User: A phenylalanine sits in a loop of my target, the RsbT co-antagonist RsbRD N-terminal domain-containing protein from Desulfovibrionales. How does my nanobody meet it?

Target: MELQKFLTDNHHAICAQWAEAIIKTYPEEGAKFFSGSSNQFANPVGHTFRNNVERIYKILLSQADVAECSTDLDGILRIRAVQGFAPSVALSFLPALKEIVRRQLEKAYPAEQPDSMLYDWNTRVDRLTMLGFDLYMNCRELLWKQKANQLYSRTHKLLERANLLKDEEVAG

Starting nanobody: EVQLVESGGGLVQAGESLRLSCAASGSILLFLFVGWYRQPPGKQREGVAAITLDGSLIYAESVKGRFAISKANAKNTVYLQMNSLRPEDTAVYYCKVIRGFRSYWGQGTQVTVSS

This is the structural model for those sequences.
């Protein structure tokens, strides 16, 4: 059995389960909201999850550097960062791909031992997970930087007004 | 809660241009999606143009090349530039955003294109 051919032939099933792994991290209301229509205007967030995991999967199959997944992965992780997920939850769909593929192999080839076949694939998914961590933290750092800049700007304006009032008192 | 106020609609002749604006209460950096939709007379609401959180632009096929969506983050405002207007573009135009697990809609602005 050739792993590359299996992964290619089962593309649609694996990517559907992978997108579902993202959606399952939401509470019931959110999961229903993002599980709806595949129409981009009706369900743009759900569409992004499904579309971007499909593109990431193709890159993983292509033997390209996982860094080429950055744009598509960033599209998912910006959403999850704005939603405020803990990193372990926001990134959990990445290692989930390992289990999704393993279960698909076991279903197709129940007499075989898939773990030894999956070492290199799982290593690629682990590298993808590390890339996801870097991208997610960058998104969170930018959000914190924006909040800090807003606080600094408000505080600076208050101090300027107070200093102006103090200057008038000293002068009079 | 998010409040949206559209403006810029009106009556124009075919071939002319309009620019719609949608002012949002709160930072549009927190919106997962911003978009323009329209409801033609007697028809269902349909998507027109959108910006995803990663900055990608989406257009309905019927408006590609004629309409342009943009945003000004500092002004918390989304724009729809509508060029080469046709009578079939006549509709109430709505701004929509997604924040959290909810969609928020403006009240709409009428665009009427006479032949």
């Amino acid at each position: 059995m050739e792993l590359q051919k299996f992964l290619t032939d089962n593309h649609h099933a694996i990517c559907a389960q992978w997108a579902e792994a993202i959606i399952k991290t939401y509470p019931e209301e959110g999961a229903k909201f993002f599980s709806g229509s595949s129409n981009q205007f009706a369900n743009p967030v759900g569409h992004t999850f499904r579309n971007n995991v499909e593109r990431i999967y193709k890159i993983l199959l292509s033997q390209a550097d996982v860094a080429e997944c950055s744009t598509d992965l960033d599209g998912i992780l910006r959403i999850r960062a704005v939603q405020g997920f803990a990193p372990s939850v926001a990134l959990s769909f990445l290692p989930a791909l390992k289990e999704i593929v393993r279960r698909q192999l076991e279903k197709a080839y129940p007499a075989e031992q898939p773990d030894s076949m999956l070492y290199d694939w799982n290593t690629r998914v682990d590298r993808l997970t590390m890339l996801g961590f870097d991208l997610y933290m960058n998104c969170r750092e930018l959000l914190w930087k924006q909040k800090a800049n807003q606080l600094y700007s408000r505080t600076h304006k208050l101090l300027e007004r107070a200093n102006l009032l103090k200057d008038e008192e000293v002068a009079g | 809660e998010v409040q949206l106020v559209e403006s810029g609609g009106g009556l124009v002749q075919a071939g002319e241009s309009l620019r719609l604006s949608c002012a949002a209460s709160g930072s549009i950096l927190l919106f997962l999606f911003v978009g323009w939709y329209r409801q033609p007379p007697g028809k269902q609401r349909e998507g027109v143009a959108a910006i995803t959180l990663d900055g990608s632009l989406i257009y309905a096929e019927s408006v590609k090349g004629r309409f342009a969506i943009s945003k000004a983050n500092a002004k918390n405002t989304v724009y729809l530039q509508m060029n080469s207007l046709r009578p079939e573009d006549t509709a109430v135009y709505y701004c929509k955003v997604i924040r959290g697990f909810r969609s928020y809609w403006g009240q709409g602005t009428q665009v009427t294109v006479s032949s």

Reply: Every structure and outcome here is a prediction, not a measurement. Numbering runs sequentially along each chain, with no antibody scheme. That phenylalanine, target F41, lies against the binder's framework Y37, which also hydrogen-bonds to its backbone. The site extends over target P44, V45 and F33 to a helix bearing I79, V82 and Q83.

User: Does L53Y in CDR2 make this a better binder?

Reply: No, a worse one, by prediction. Binder L53 rests against target R78, I79 and V82, while tyrosine keeps only I79. Binder G100 gains a backbone hydrogen bond to target Q83, but F101 loses target E29. The rigid ring probably fits this helix less well than leucine.

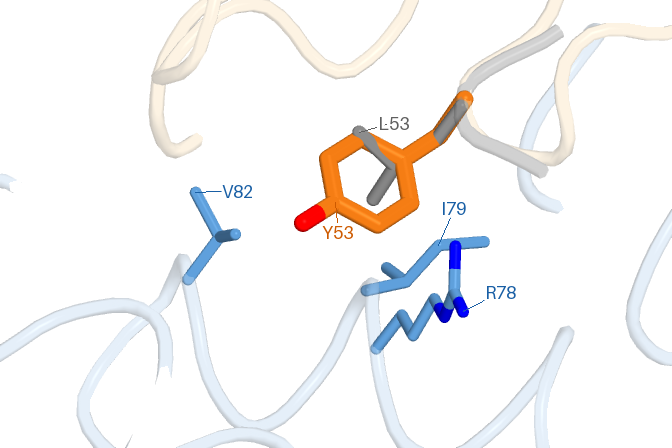
L53Y beside target R78, I79 and V82, with the old side chain gray, the new one orange and target residues blue. Throughout, dashed lines are the polar contacts of just the one model drawn; a bond that most other predictions lack is treated as absent in the text.

User: With D54L next door, would the complex be more or less stable?

Reply: About equally stable in the model. The aspartate only grazes target G75 and R78, and leucine settles against both. The added contact may simply offset losing a negative charge near arginine.

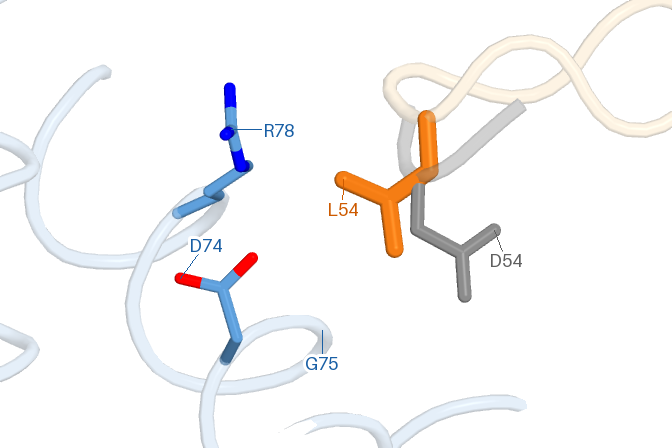
D54L with target D74, G75 and R78.

User: Would I regret ordering F101V, in CDR3?

Reply: Not really; predicted binding is unchanged. Valine gives up target Y26 and P27, keeps E29, G30 and F34, and adds target F33. A smaller side chain apparently finds enough alternative surface.

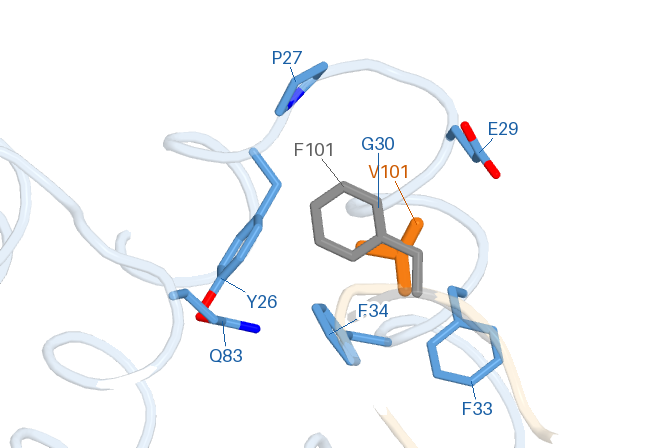
F101V with target Y26, P27, E29, G30, F33 and F34.

User: Does L32I in CDR1 improve the binder?

Reply: Yes, it is predicted to, and this mutant becomes the baseline. Isoleucine keeps target I79 and Q83 but loses V45 and V82. Meanwhile, binder G100 gains a backbone hydrogen bond to Q83, and F101 trades target E29 for Q83 and F85. Branching nearer the backbone may help CDR3 settle alongside, though that hydrogen bond also appears with L53Y and cannot be the whole explanation.

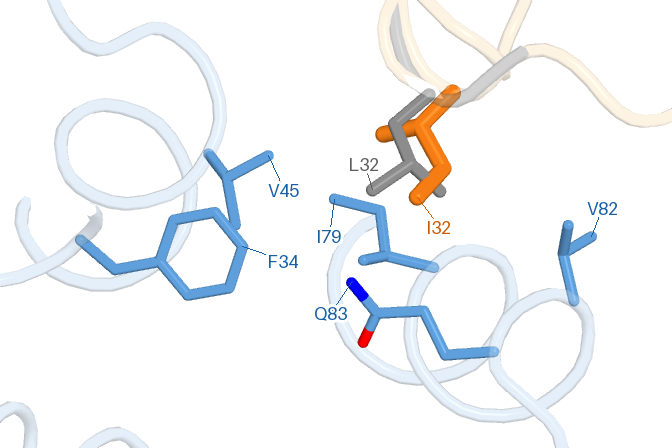
L32I with target V45, I79, V82 and Q83.

User: Would K96W in CDR3 leave the complex more or less stable?

Reply: More stable, the prediction says. Lysine merely brushes target F41 and A42, whereas tryptophan lies against target F33 and P44. A broad ring plausibly suits those nonpolar surfaces better than a flexible, charged chain. K96W joins L32I in the baseline.

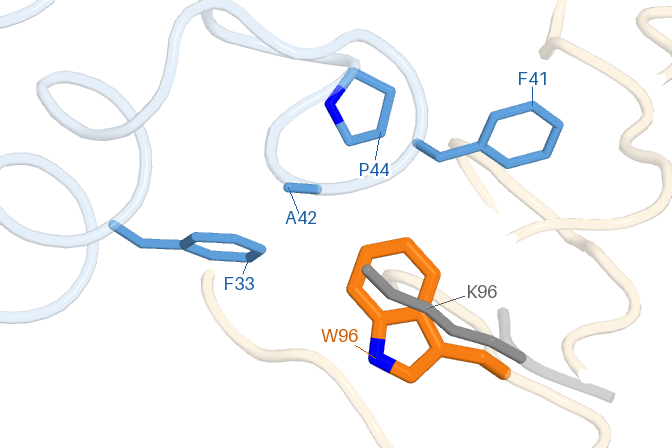
K96W with target F33, F41, A42 and P44.

User: Is I98F, also in CDR3, an order I'd regret?

Reply: Probably; predicted binding gets far worse. Binder I98 nestles against target F33, P44 and V45, and phenylalanine loses P44. Although the binder's own F33 gains target V45, W96 loses target F33, and binder R102 loses its salt bridge to target E29. The ring seems to disturb its neighbors.

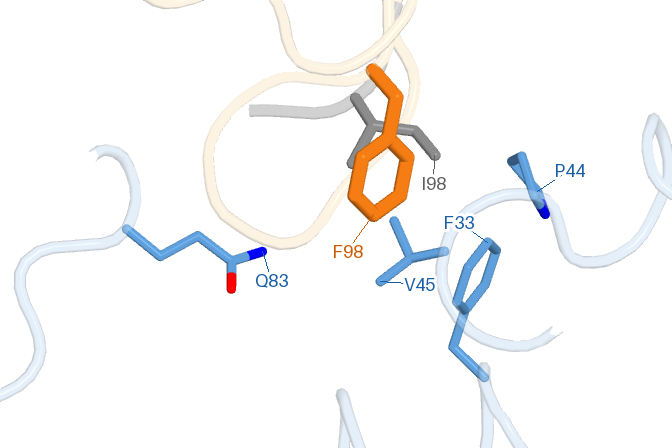
I98F with target F33, P44 and V45.

User: Does F33W, in the binder's CDR1, make it bind better?

Reply: Yes, according to the model. Phenylalanine touches only target P44, while tryptophan also reaches Q40 and F41. Covering more of that loop likely outweighs binder L29 losing target Q146. The baseline is now L32I+K96W+F33W.

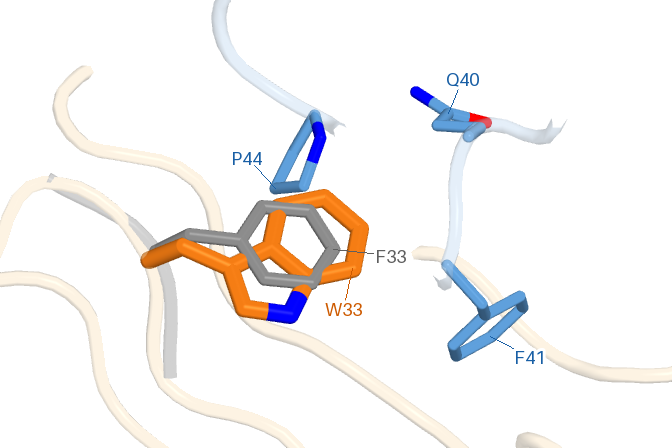
Binder F33W with target Q40, F41 and P44.

User: Would the complex be more or less stable with I98G?

Reply: Far less stable, as computed. Glycine keeps no lasting hold on target F33, P44 or V45. Nearby binder residues change partners, with W33 leaving target Q40 and F41 for target F33, and I32 moving from V82, regained in the current baseline, to V45. Together with I98F, this suggests a space that needs filling with the right shape.

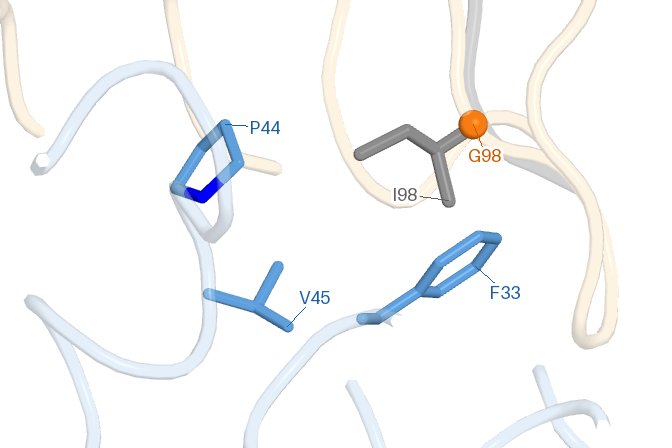
I98G with target F33, P44 and V45.

User: Would I regret L30H in CDR1?

Reply: Not really; binding is expected to stay about the same. Leucine touches target V82, and histidine meets L143 instead. One peripheral contact seems as useful as the other.

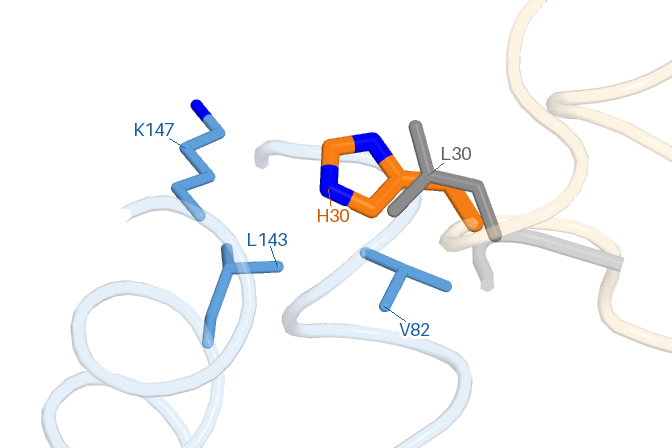
L30H with target V82, L143 and K147.

User: Does S27Q, in the same loop, make a better binder?

Reply: No, it's no different in the prediction. Serine has no persistent partner, and the longer glutamine just skims target Q150, while binder L30 loses target V82. This position is probably too far out to contribute much.

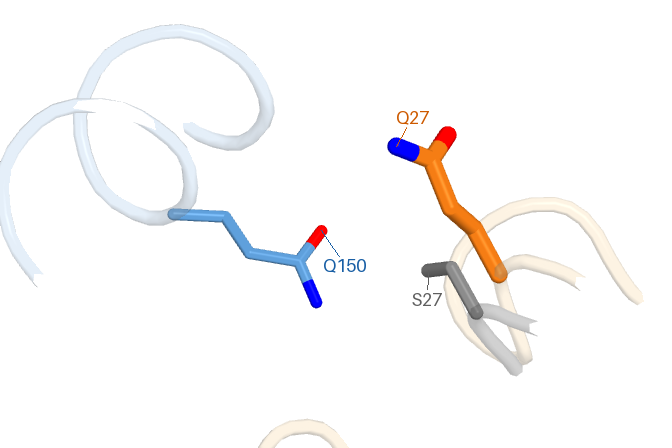
S27Q with target Q150.

User: Would R102G in CDR3 raise or lower the complex's stability?

Reply: Neither; modelled stability is about equal. Arginine lies along target E29 and forms a salt bridge with it, while glycine scarcely reaches E29 or target F33. The bridge may be worth little because water competes for both charges.

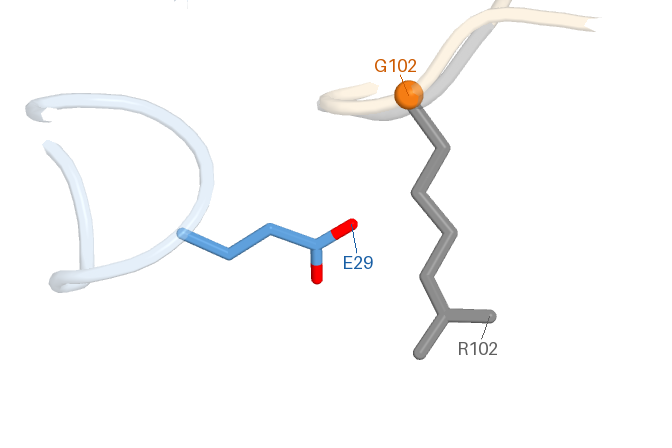
R102G with target E29.

User: Is G100I in CDR3 something I'd regret?

Reply: Probably; computed binding is far worse. The backbone hydrogen bond to target Q83 survives, but binder I98 loses target V45, R102 loses its close fit against target E29, and S103 loses target F33. Glycine may permit a loop shape that a bulky, branched residue cannot adopt.

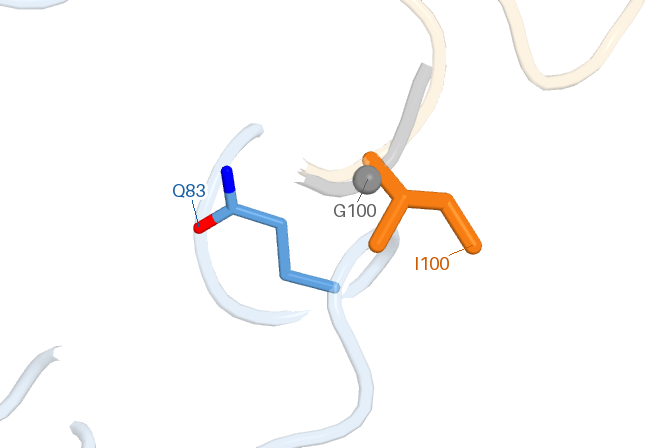
G100I with target Q83.

User: Does S103N in CDR3 improve binding?

Reply: No, it is predicted to weaken it. Serine sits snugly against target F33, whereas asparagine only grazes that ring and target K32. Binder W96 also loses target F33, though F101 gains target E29. The larger amide may loosen the fit around the ring.

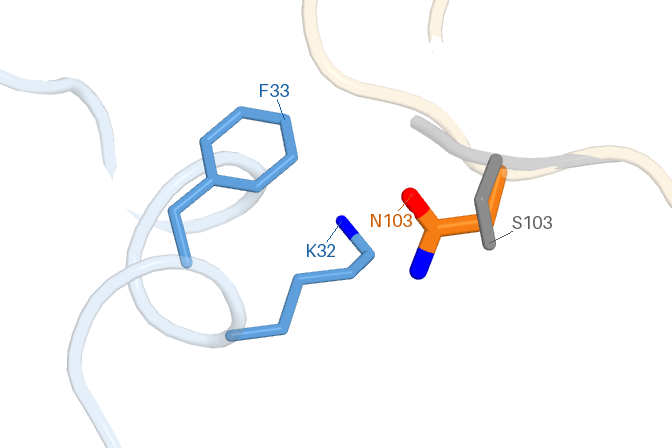
S103N with target K32 and F33.

User: With F101Y, would the complex be more or less stable?

Reply: About equally stable, by prediction. In this baseline, binder F101 touches target Y26, P27, Q83 and F85. Tyrosine keeps Y26 and P27 and exchanges the others for G30, so its hydroxyl seems tolerated without adding anything.

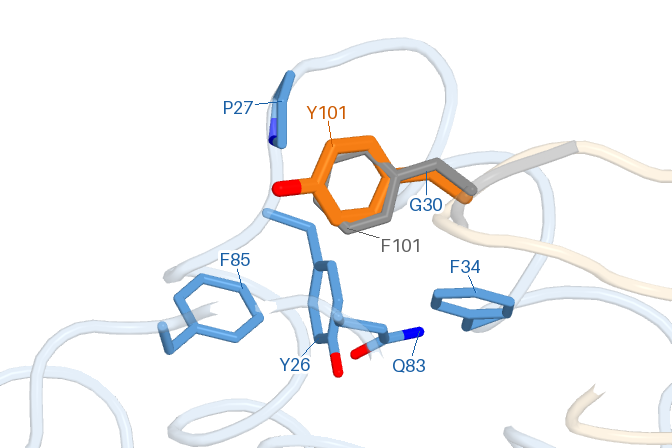
F101Y with target Y26, P27, G30, Q83 and F85.

User: Would I regret ordering F101Q?

Reply: Not really; expected binding is unchanged. Glutamine also keeps target Y26 and P27, with F34 replacing Q83 and F85. Since valine, tyrosine and glutamine each match phenylalanine, this patch appears to accept varied chemistry.

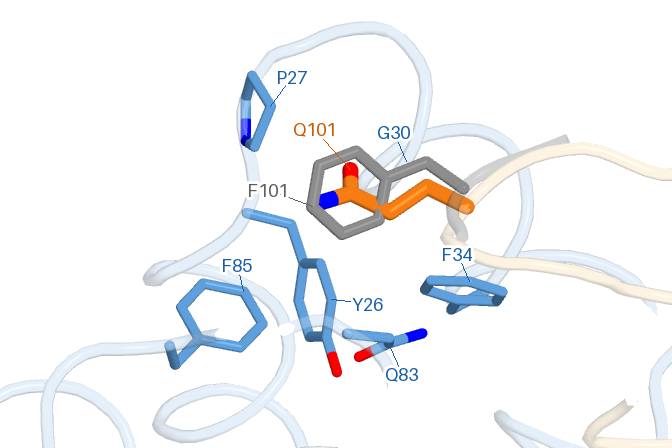
F101Q with target Y26, P27, F34, Q83 and F85.

User: Which design comes out best, and what does this target want?

Reply: The best is L32I+F33W+K96W, predicted to bind far better than the start, with a confidently modelled interface.

Final nanobody: EVQLVESGGGLVQAGESLRLSCAASGSILLFIWVGWYRQPPGKQREGVAAITLDGSLIYAESVKGRFAISKANAKNTVYLQMNSLRPEDTAVYYCWVIRGFRSYWGQGTQVTVSS

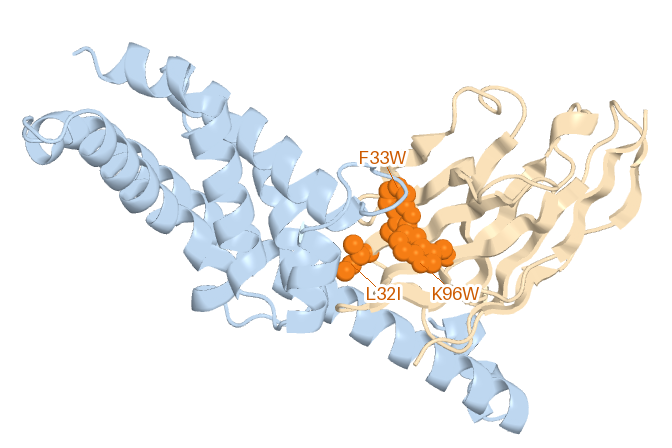
The final complex, with the target pale blue, the binder pale orange and side chains that differ from the start as orange spheres.

The predictions favor close nonpolar coverage of target F33, F41, P44 and V45. On the binder, that means tryptophans at 33 and 96, and isoleucine at 98, where both a ring and an empty space cost heavily. Binder Y37 holds target F41 in both the starting and final designs, though no substitution tests it.

Against the target helix carrying I79, V82 and Q83, they favor isoleucine at binder 32 and leucine over tyrosine at 53. Binder positions 27, 30, 54, 101 and 102 tolerate the substitutions tried, so an extra peripheral contact or a salt bridge need not improve predicted binding. In CDR3, the models favor keeping G100 and S103, and avoiding added bulk there that could unsettle the loop around target F33.